Substitutions in an antibody Fv against an eL8/eL30/eS12/Gadd45 domain protein

The surface this antibody covers is built mainly from helices and the loops beside them, with exposed hydrophobic side chains lying among basic and acidic ones. It belongs to the ribosomal protein eL8/eL30/eS12/Gadd45 domain-containing protein from Obtectomera.

Target sequence: MGKIKQEPVEQEEQGDVSIKNEPQSYDEKVDHCSVIAKPMAPKKLSKKIYKLIKKSTSHKNYIRNGLKIVQKQLRLGEKGLVFFAGDISPIEIMCHLPAVCEEKDIPYCYTPSRKDIGAAMGTMRGCVMVLVKEHEDYKDLFDEVRGEIKLLGHPI

Starting Fv: VH: EVQLVQSGAEVKKPGASVKVSCKASGYSFIYYPIHWVRQAPGQGLEWIGGIFAVFNLLFYRRKFQGRVTMTADTSTSTVYMELSSLRSEDTAVYYCARQDGLYFTFDYWGQGTLVTVSS VL: DVQVTQSPSSLSASVGDRVTITCRSSESLKFFFGENVLSWYLHKPGKAPQLLIYWDDNRASGVPDRFSGSGSGTDFTLTISSLQPEDFATYYCQQRYIAPPTFGQGTKVEIK

A model of the two together, with the target as the first chain:
């Protein structure tokens, strides 16, 4: 890694996002994402990720939701797949967690909407990140998603 | 053991530039952002900006935009901060600080570099 | 920018006293799961600042248990339950929820 280019972050993002009454398209959701939310899962992969998240909720200790809980699991060396919401504001508060994933060789990516992650979890509240651990009941989907994540253009 | 070691004190005239170095050791350098914070005499702490080498990201406080440049040399694990068009109010102790990889806090700090701007 | 304001600006206390410092933010610092992105630092003249408390009430490594943090949203408190000679310093709160990171103006804790 050589010299680092200057990229100022001067805009302040608003707090909690207002809830829309109408569904957004994938492209509209991506337009609300930070430019640093990379790699972003394409539409088809995003749908697979939400399906994987939903399946994992049947196995209480195989999905972790929330900043503090996911941070603890990563510190303890837990493995799996990590998914971040790309529409979180301010995203800077979370940008250190992708770096932890890179350092620990943990596959990760962003999906466009914290509301969609929340829906996959079965919650009305948005979810900003999840860690999904491998389980026999969804192993094929898990392995498929892991392989597709590794094909995305990661920053390193 | 995590350490941040800064370059020595500087005396500059108004209009000049200063470049302060911060050499990191004891950890995987590119995965932890380095930030710069200063304290003018009799004043509190003021954040200047930060550099996140692994993602090639730079963050500058708006009041320093156009006068500050931050670079990193990963081969030497060193971050540099250059402040140009110096004014007497830029007289301060300049600290580098490492951002914690998990909790977004400044967990290790350099010893500080006094920059004095006087005519 | 999010403003964080400390109170008091200075105080005098004796060894053994309970000391309370407050920090008030112009905007809520509560993250999605209830974590408050506010930290406390200790700063002695001629030394680098030292992290004391991070995200709510977590003590940094090596910080004695007489230091505790509390509060939520916009109102936060650092408490030193029994002041020791080494605790005479200036204390800063810092928010990191919304860029740029901002520090409180500082609270100087003096012996007397």
């Amino acid at each position: 890694m050589g010299k680092i280019k200057q990229e100022p972050v001067e805009q302040e993002e608003q707090g909690d996002v207002s809830i829309k009454n109408e569904p957004q398209s994938y492209d509209e959701k991506v337009d609300h994402c930070s430019v640093i939310a990379k790699p972003m899962a394409p539409k088809k992969l995003s749908k697979k990720i939400y399906k994987l998240i939903k399946k994992s909720t049947s196995h209480k200790n195989y999905i972790r939701n929330g900043l503090k809980i996911v941070q603890k699991q990563l510190r303890l060396g837990e493995k799996g797949l990590v998914f971040f919401a790309g529409d979180i504001s301010p995203i800077e508060i979370m940008c250190h967690l992708p770096a932890v994933c890179e350092e620990k060789d943990i596959p990760y990516c962003y999906t466009p909407s914290r509301k969609d992650i929340g829906a996959a979890m079965g919650t009305m509240r948005g979810c900003v990140m999840v860690l999904v651990k491998e389980h026999e009941d969804y192993k094929d989907l898990f392995d498929e998603v892991r392989g597709e994540i590794k094909l995305l253009g990661h920053p390193i | 053991e995590v350490q941040l070691v800064q370059s020595g004190a500087e005396v500059k005239k108004p209009g000049a530039s200063v470049k302060v170095s911060c050499k990191a050791s004891g950890y995987s350098f590119i995965y932890y952002p380095i930030h710069w914070v200063r304290q003018a005499p009799g004043q509190g702490l003021e954040w200047i900006g930060g550099i996140f080498a692994v993602f090639n990201l730079l963050f500058y406080r708006r009041k320093f935009q156009g006068r500050v440049t931050m670079t990193a040399d990963t081969s030497t694990s060193t971050v540099y901060m250059e402040l140009s068009s110096l004014r007497s109010e830029d007289t301060a102790v300049y600290y580098c600080a490492r951002q914690d990889g998990l909790y977004f806090t400044f967990d290790y700090w350099g010893q500080g570099t006094l920059v004095t701007v006087s005519s | 920018d999010v403003q964080v304001t400390q109170s008091p600006s200075s105080l005098s206390a004796s060894v053994g006293d309970r000391v309370t410092i407050t920090c008030r933010s112009s905007e809520s610092l509560k993250f999605f799961f209830g974590e408050n992105v506010l930290s406390w630092y200790l700063h002695k003249p001629g030394k680098a600042p030292q992290l004391l408390i991070y995200w709510d009430d977590n003590r940094a490594s090596g910080v004695p248990d007489r230091f505790s943090g509390s509060g939520s949203g916009t109102d936060f408190t650092l408490t030193i339950s029994s002041l020791q000679p080494e605790d005479f310093a200036t204390y800063y709160c810092q928010q990191r929820y919304i860029a740029p990171p901002t520090f409180g103006q500082g609270t100087k804790v003096e012996i007397k």

Antibody residues are marked HC or LC for the heavy or light chain, and unmarked residues are the target's. Numbering runs sequentially along each chain. Each mutant is made from, and compared with, the best design so far, called the reference. All structures and effects on binding are computed, and none has been tested by experiment.

1. LC R96→A makes the modelled interaction much weaker. This CDR-L3 arginine has no steady contact with the target, yet without it the antibody cannot be placed reliably. Direct contacts do not explain the loss, though the side chain may support the surrounding loops.

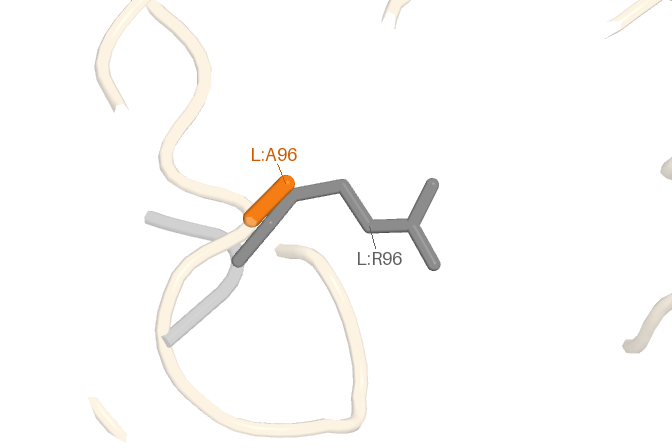
LC R96→A, with no target residue near enough to draw; close-ups show the old side chain in gray, the new one in orange and target residues in blue. In every panel, a dashed line is a polar contact in that particular model; a bond that most other predictions lack is treated as absent in the text.

2. HC F59→R also greatly weakens the modelled interaction. The CDR-H2 phenylalanine rests against V9, near the target's N terminus, whereas the mutant has no dependable binding geometry. A flexible, charged side chain is probably a poor replacement for a nonpolar ring here.

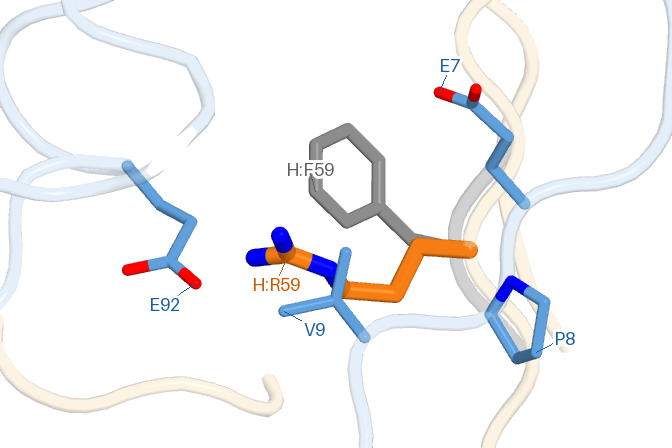
HC F59→R laid onto the reference pose, with target E7, P8, V9 and E92.

3. With LC F31→D, the modelled interaction gets far weaker. The CDR-L1 ring sits in a hydrophobic patch formed by L67, I93, M94 and V128. The mutant's placement is too uncertain to read contacts from, but a carboxylate in that patch would presumably shed water and get little in return.

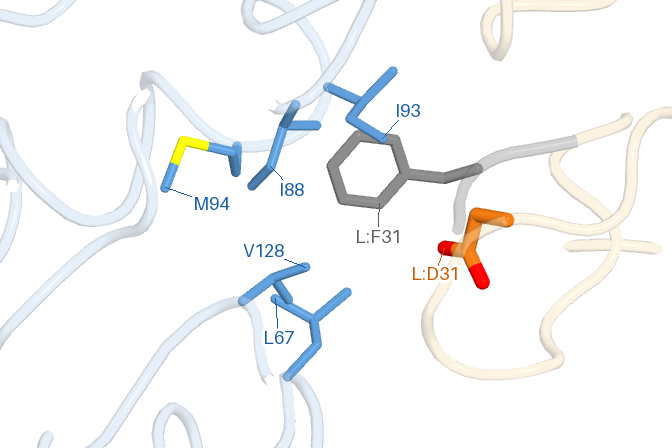
LC F31→D beside target L67, I88, I93, M94 and V128.

4. HC L102→N weakens the modelled interaction sharply. In CDR-H3, the leucine lies against R75 and V100 while its backbone hydrogen-bonds to Q71 and H96. No convincing pose emerges with asparagine. It is similar in size but polar, which suggests that the nonpolar surface is what matters. The starting design remains the reference.

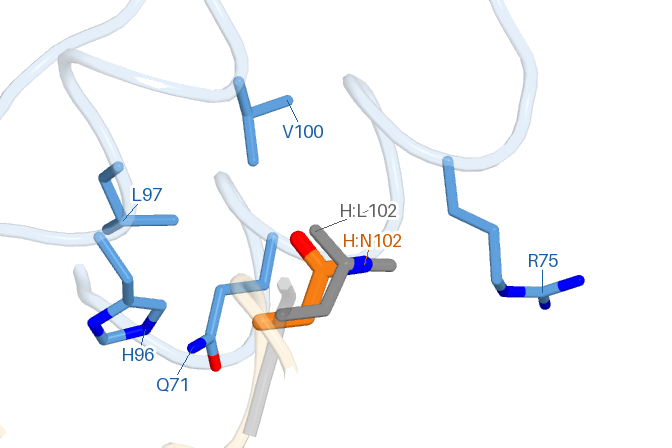
HC L102→N laid onto the reference pose, with target Q71, R75, H96, L97 and V100.

5. LC F33→E and LC Y97→L together make the modelled interaction stronger, and both are carried forward. LC F33 lies against G66 and R125, while the glutamate only grazes G66 and L67. In CDR-L3, leucine keeps the tyrosine's contact with P90. Elsewhere, HC F52 loses C95 and HC L57 loses I36. These contacts offer no clear reason for the gain, and neither substitution can be credited alone.

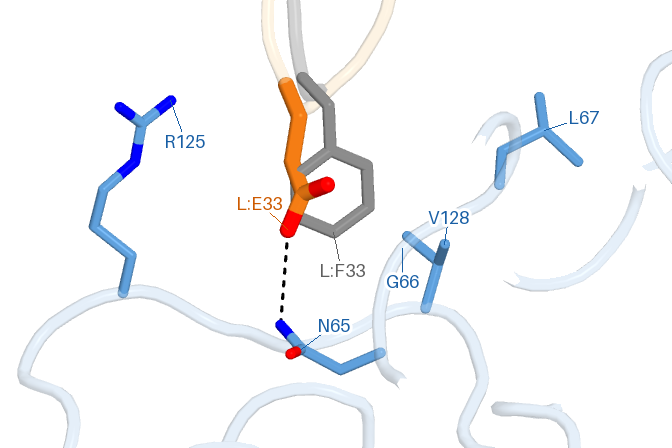
LC F33→E with target N65, G66, L67, R125 and V128.

6. HC F52→L strengthens the modelled interaction, and this mutant becomes the reference. The CDR-H2 ring touches H96 and A99, whereas leucine keeps only A99. The pose shifts, so that HC F55 reaches E102, HC F59 reaches C95 and HC D100 forms a salt bridge with R75. In exchange, HC F104 leaves E92 and LC W55 leaves I93. The smaller side chain may let the heavy chain settle more favorably against the helices.

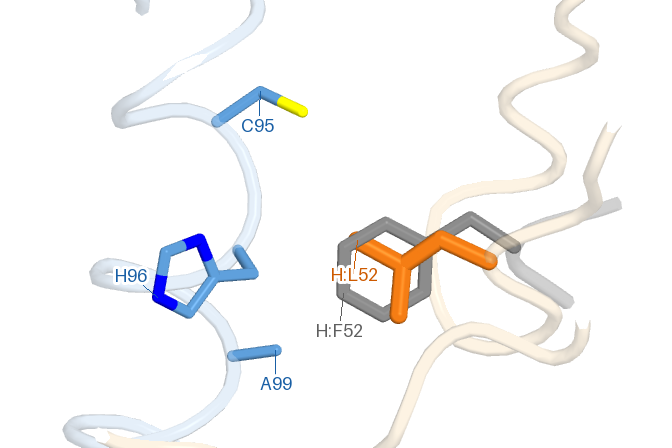
HC F52→L next to target C95, H96 and A99.

7. LC N58→E gives a stronger modelled interaction and is kept. The CDR-L2 asparagine has no consistent partner on the target, but glutamate, longer and negatively charged, forms a salt bridge with K68. That pairing is the likeliest source of the gain. Alongside it, the HC Y103 backbone gains a hydrogen bond to H96, while HC F104 loses L67 and H96, and LC E33 loses G66.

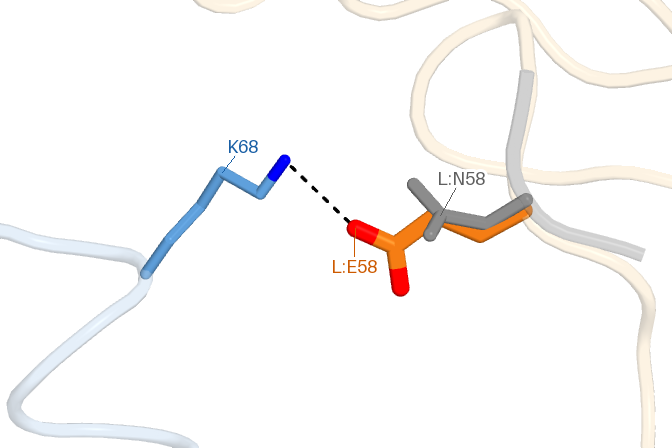
LC N58→E and target K68.

8. With HC D100→R, the modelled interaction gets weaker, so the aspartate stays. Its salt bridge from CDR-H3 to R75 gives way to two positive charges close together, and repulsion is the natural reading. The pose also shifts. HC V54 loses I156, and the backbones of HC L102 and HC Y103 lose their hydrogen bonds to H96. New contacts, including HC L57 with I36, evidently do not compensate.

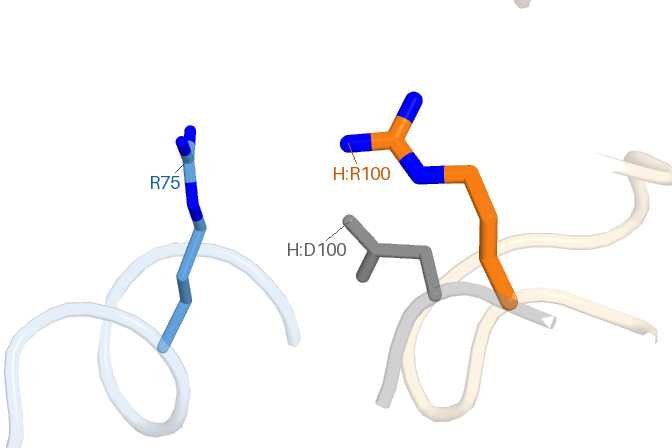
HC D100→R and target R75.

9. LC F31→R weakens the modelled interaction and is not kept. In the reference, phenylalanine covers L67, I88, I93 and M94. Arginine retains only L67 and adds a hydrogen bond to Q71, while HC P33, HC Q99 and HC L102 lose contacts with H96. The new polar bond seems a poor trade for hydrophobic cover, and both signs of charge have now fared worse than the ring.

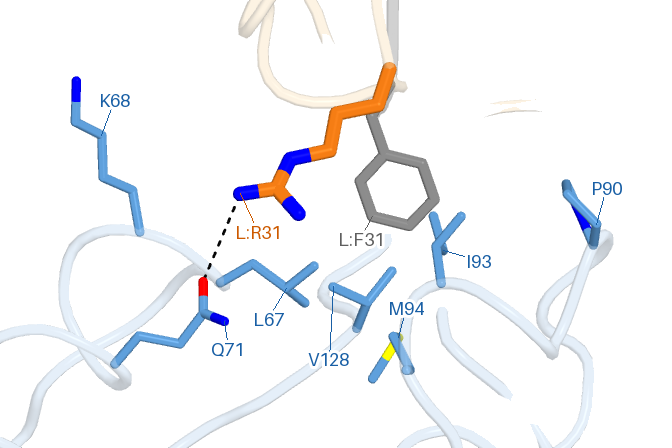
LC F31→R among target L67, K68, Q71, P90, I93, M94 and V128.

10. HC Y103→G leaves the modelled interaction about the same, and the reference stands. The CDR-H3 tyrosine leans on Q71 and R75. Glycine gives up those contacts but keeps the backbone hydrogen bond to H96. HC L102 loses its own bond to H96 and reaches K104, while HC L57 gains I36 and HC F59 gains E92. The ring appears dispensable, or its loss is offset by these adjustments.

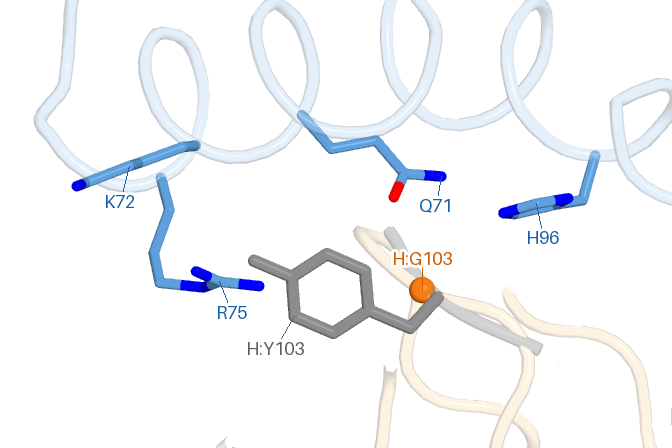
HC Y103→G with target Q71, K72, R75 and H96.

11. Combining LC F31→V with LC L97→V makes the modelled interaction weaker, and neither is retained. LC V31 reaches only I93 of the hydrophobic patch, and LC V97 merely brushes P90 and I93, where leucine sits against P90. The salt bridge from HC D100 to R75 also disappears, although HC F104 and LC F32 pick up contacts. Valine may be too short at either site, but the two effects cannot be separated.

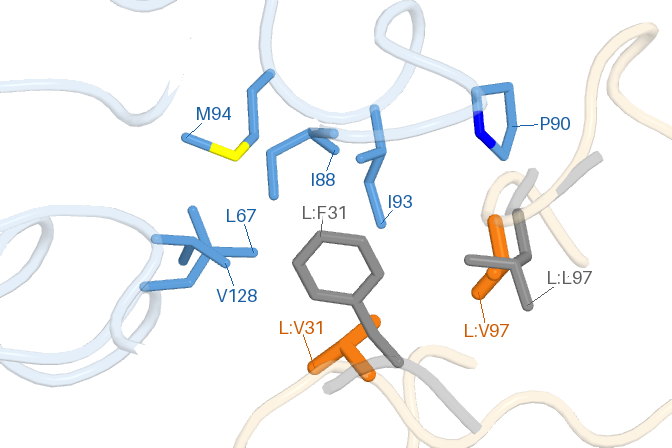
LC F31→V and LC L97→V with target L67, I88, P90, I93, M94 and V128.

12. HC Y103→A makes the modelled interaction stronger and joins the reference. Like glycine, alanine gives up the ring's contacts with Q71 and R75 and keeps the backbone bond to H96. Here the HC G101 backbone also bonds to H96, the HC L102 backbone switches from H96 to R75, and LC E33 regains G66. Removing bulk cannot be the whole explanation, since glycine brings no gain. Alanine may make room while restraining the loop more than glycine can.

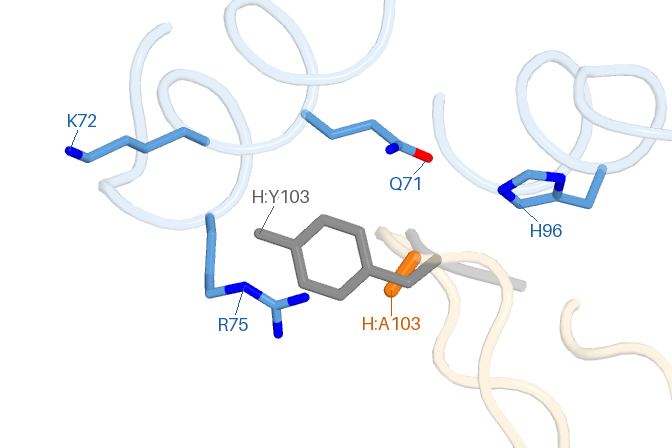
HC Y103→A with target Q71, K72, R75 and H96.

13. After LC E33→Y, the modelled interaction is essentially unchanged, so glutamate stays. Where glutamate touches only G66, tyrosine lies along N65, G66 and R125 and hydrogen-bonds to the G126 backbone. LC F32 also gains contacts with R125 and G126. However, LC E35 loses its hydrogen bonds to the backbones of L67 and K68, and the gains and losses plausibly cancel.

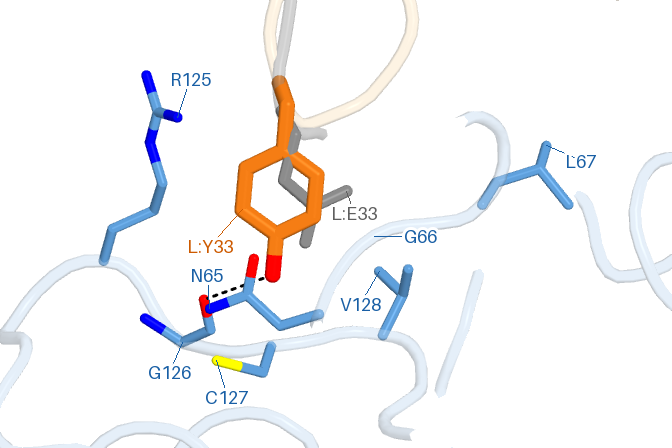
LC E33→Y with target N65, G66, L67, R125, G126, C127 and V128.

14. HC L58→W makes no appreciable difference to the modelled interaction and is not carried forward. The CDR-H2 leucine skims K3 and I4, whereas tryptophan rests against K3 and K5. This N-terminal stretch may be too mobile for closer packing to count for much.

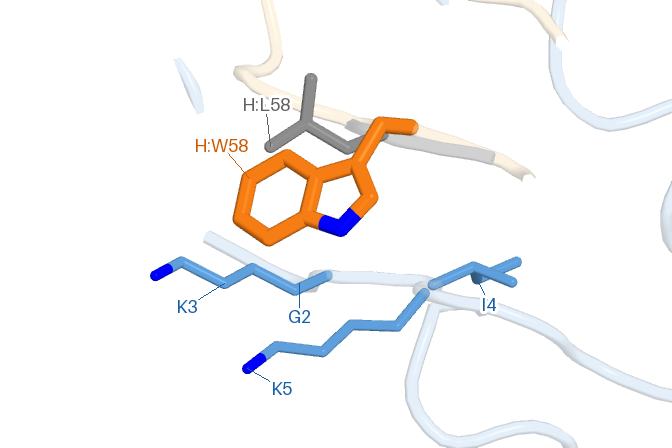
HC L58→W beside target G2, K3, I4 and K5.

The best design in the series is mutant 12, which carries HC F52→L, HC Y103→A, LC F33→E, LC N58→E and LC Y97→L. Its modelled interaction is much stronger than that of the starting Fv, and its interface is predicted with confidence.

Final Fv: VH: EVQLVQSGAEVKKPGASVKVSCKASGYSFIYYPIHWVRQAPGQGLEWIGGILAVFNLLFYRRKFQGRVTMTADTSTSTVYMELSSLRSEDTAVYYCARQDGLAFTFDYWGQGTLVTVSS VL: DVQVTQSPSSLSASVGDRVTITCRSSESLKFFEGENVLSWYLHKPGKAPQLLIYWDDERASGVPDRFSGSGSGTDFTLTISSLQPEDFATYYCQQRLIAPPTFGQGTKVEIK

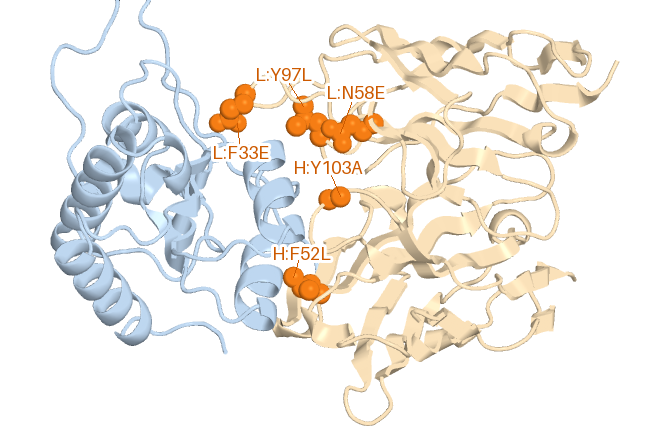
The whole final complex, with the target in pale blue, the antibody in pale orange and the side chains that differ from the start as orange spheres.

Against this target, the predictions favor hydrophobic anchors flanked by complementary charge. The anchors are an aromatic ring at LC 31, covering L67, I88, I93, M94 and V128, and leucine at HC 102, against Q71, L74, R75 and V100. Phenylalanine is also much preferred to arginine at HC 59, which ends up against E92 and C95. Acidic side chains at HC 100 and LC 58 pair with R75 and K68, respectively. HC F55, LC F32 and LC E35 add further contacts, though no mutant tests them.

Modest size is favored near H96 and A99, with leucine at HC 52 and alanine at HC 103, where the CDR-H3 backbone supplies the hydrogen bonds. Larger aromatics at LC 33 or HC 58 add contacts without predicted benefit. The models argue against charge at LC 31, a polar replacement for HC L102, a positive charge at HC 100 facing R75, and trimming LC R96, even though it has no steady contact with the target.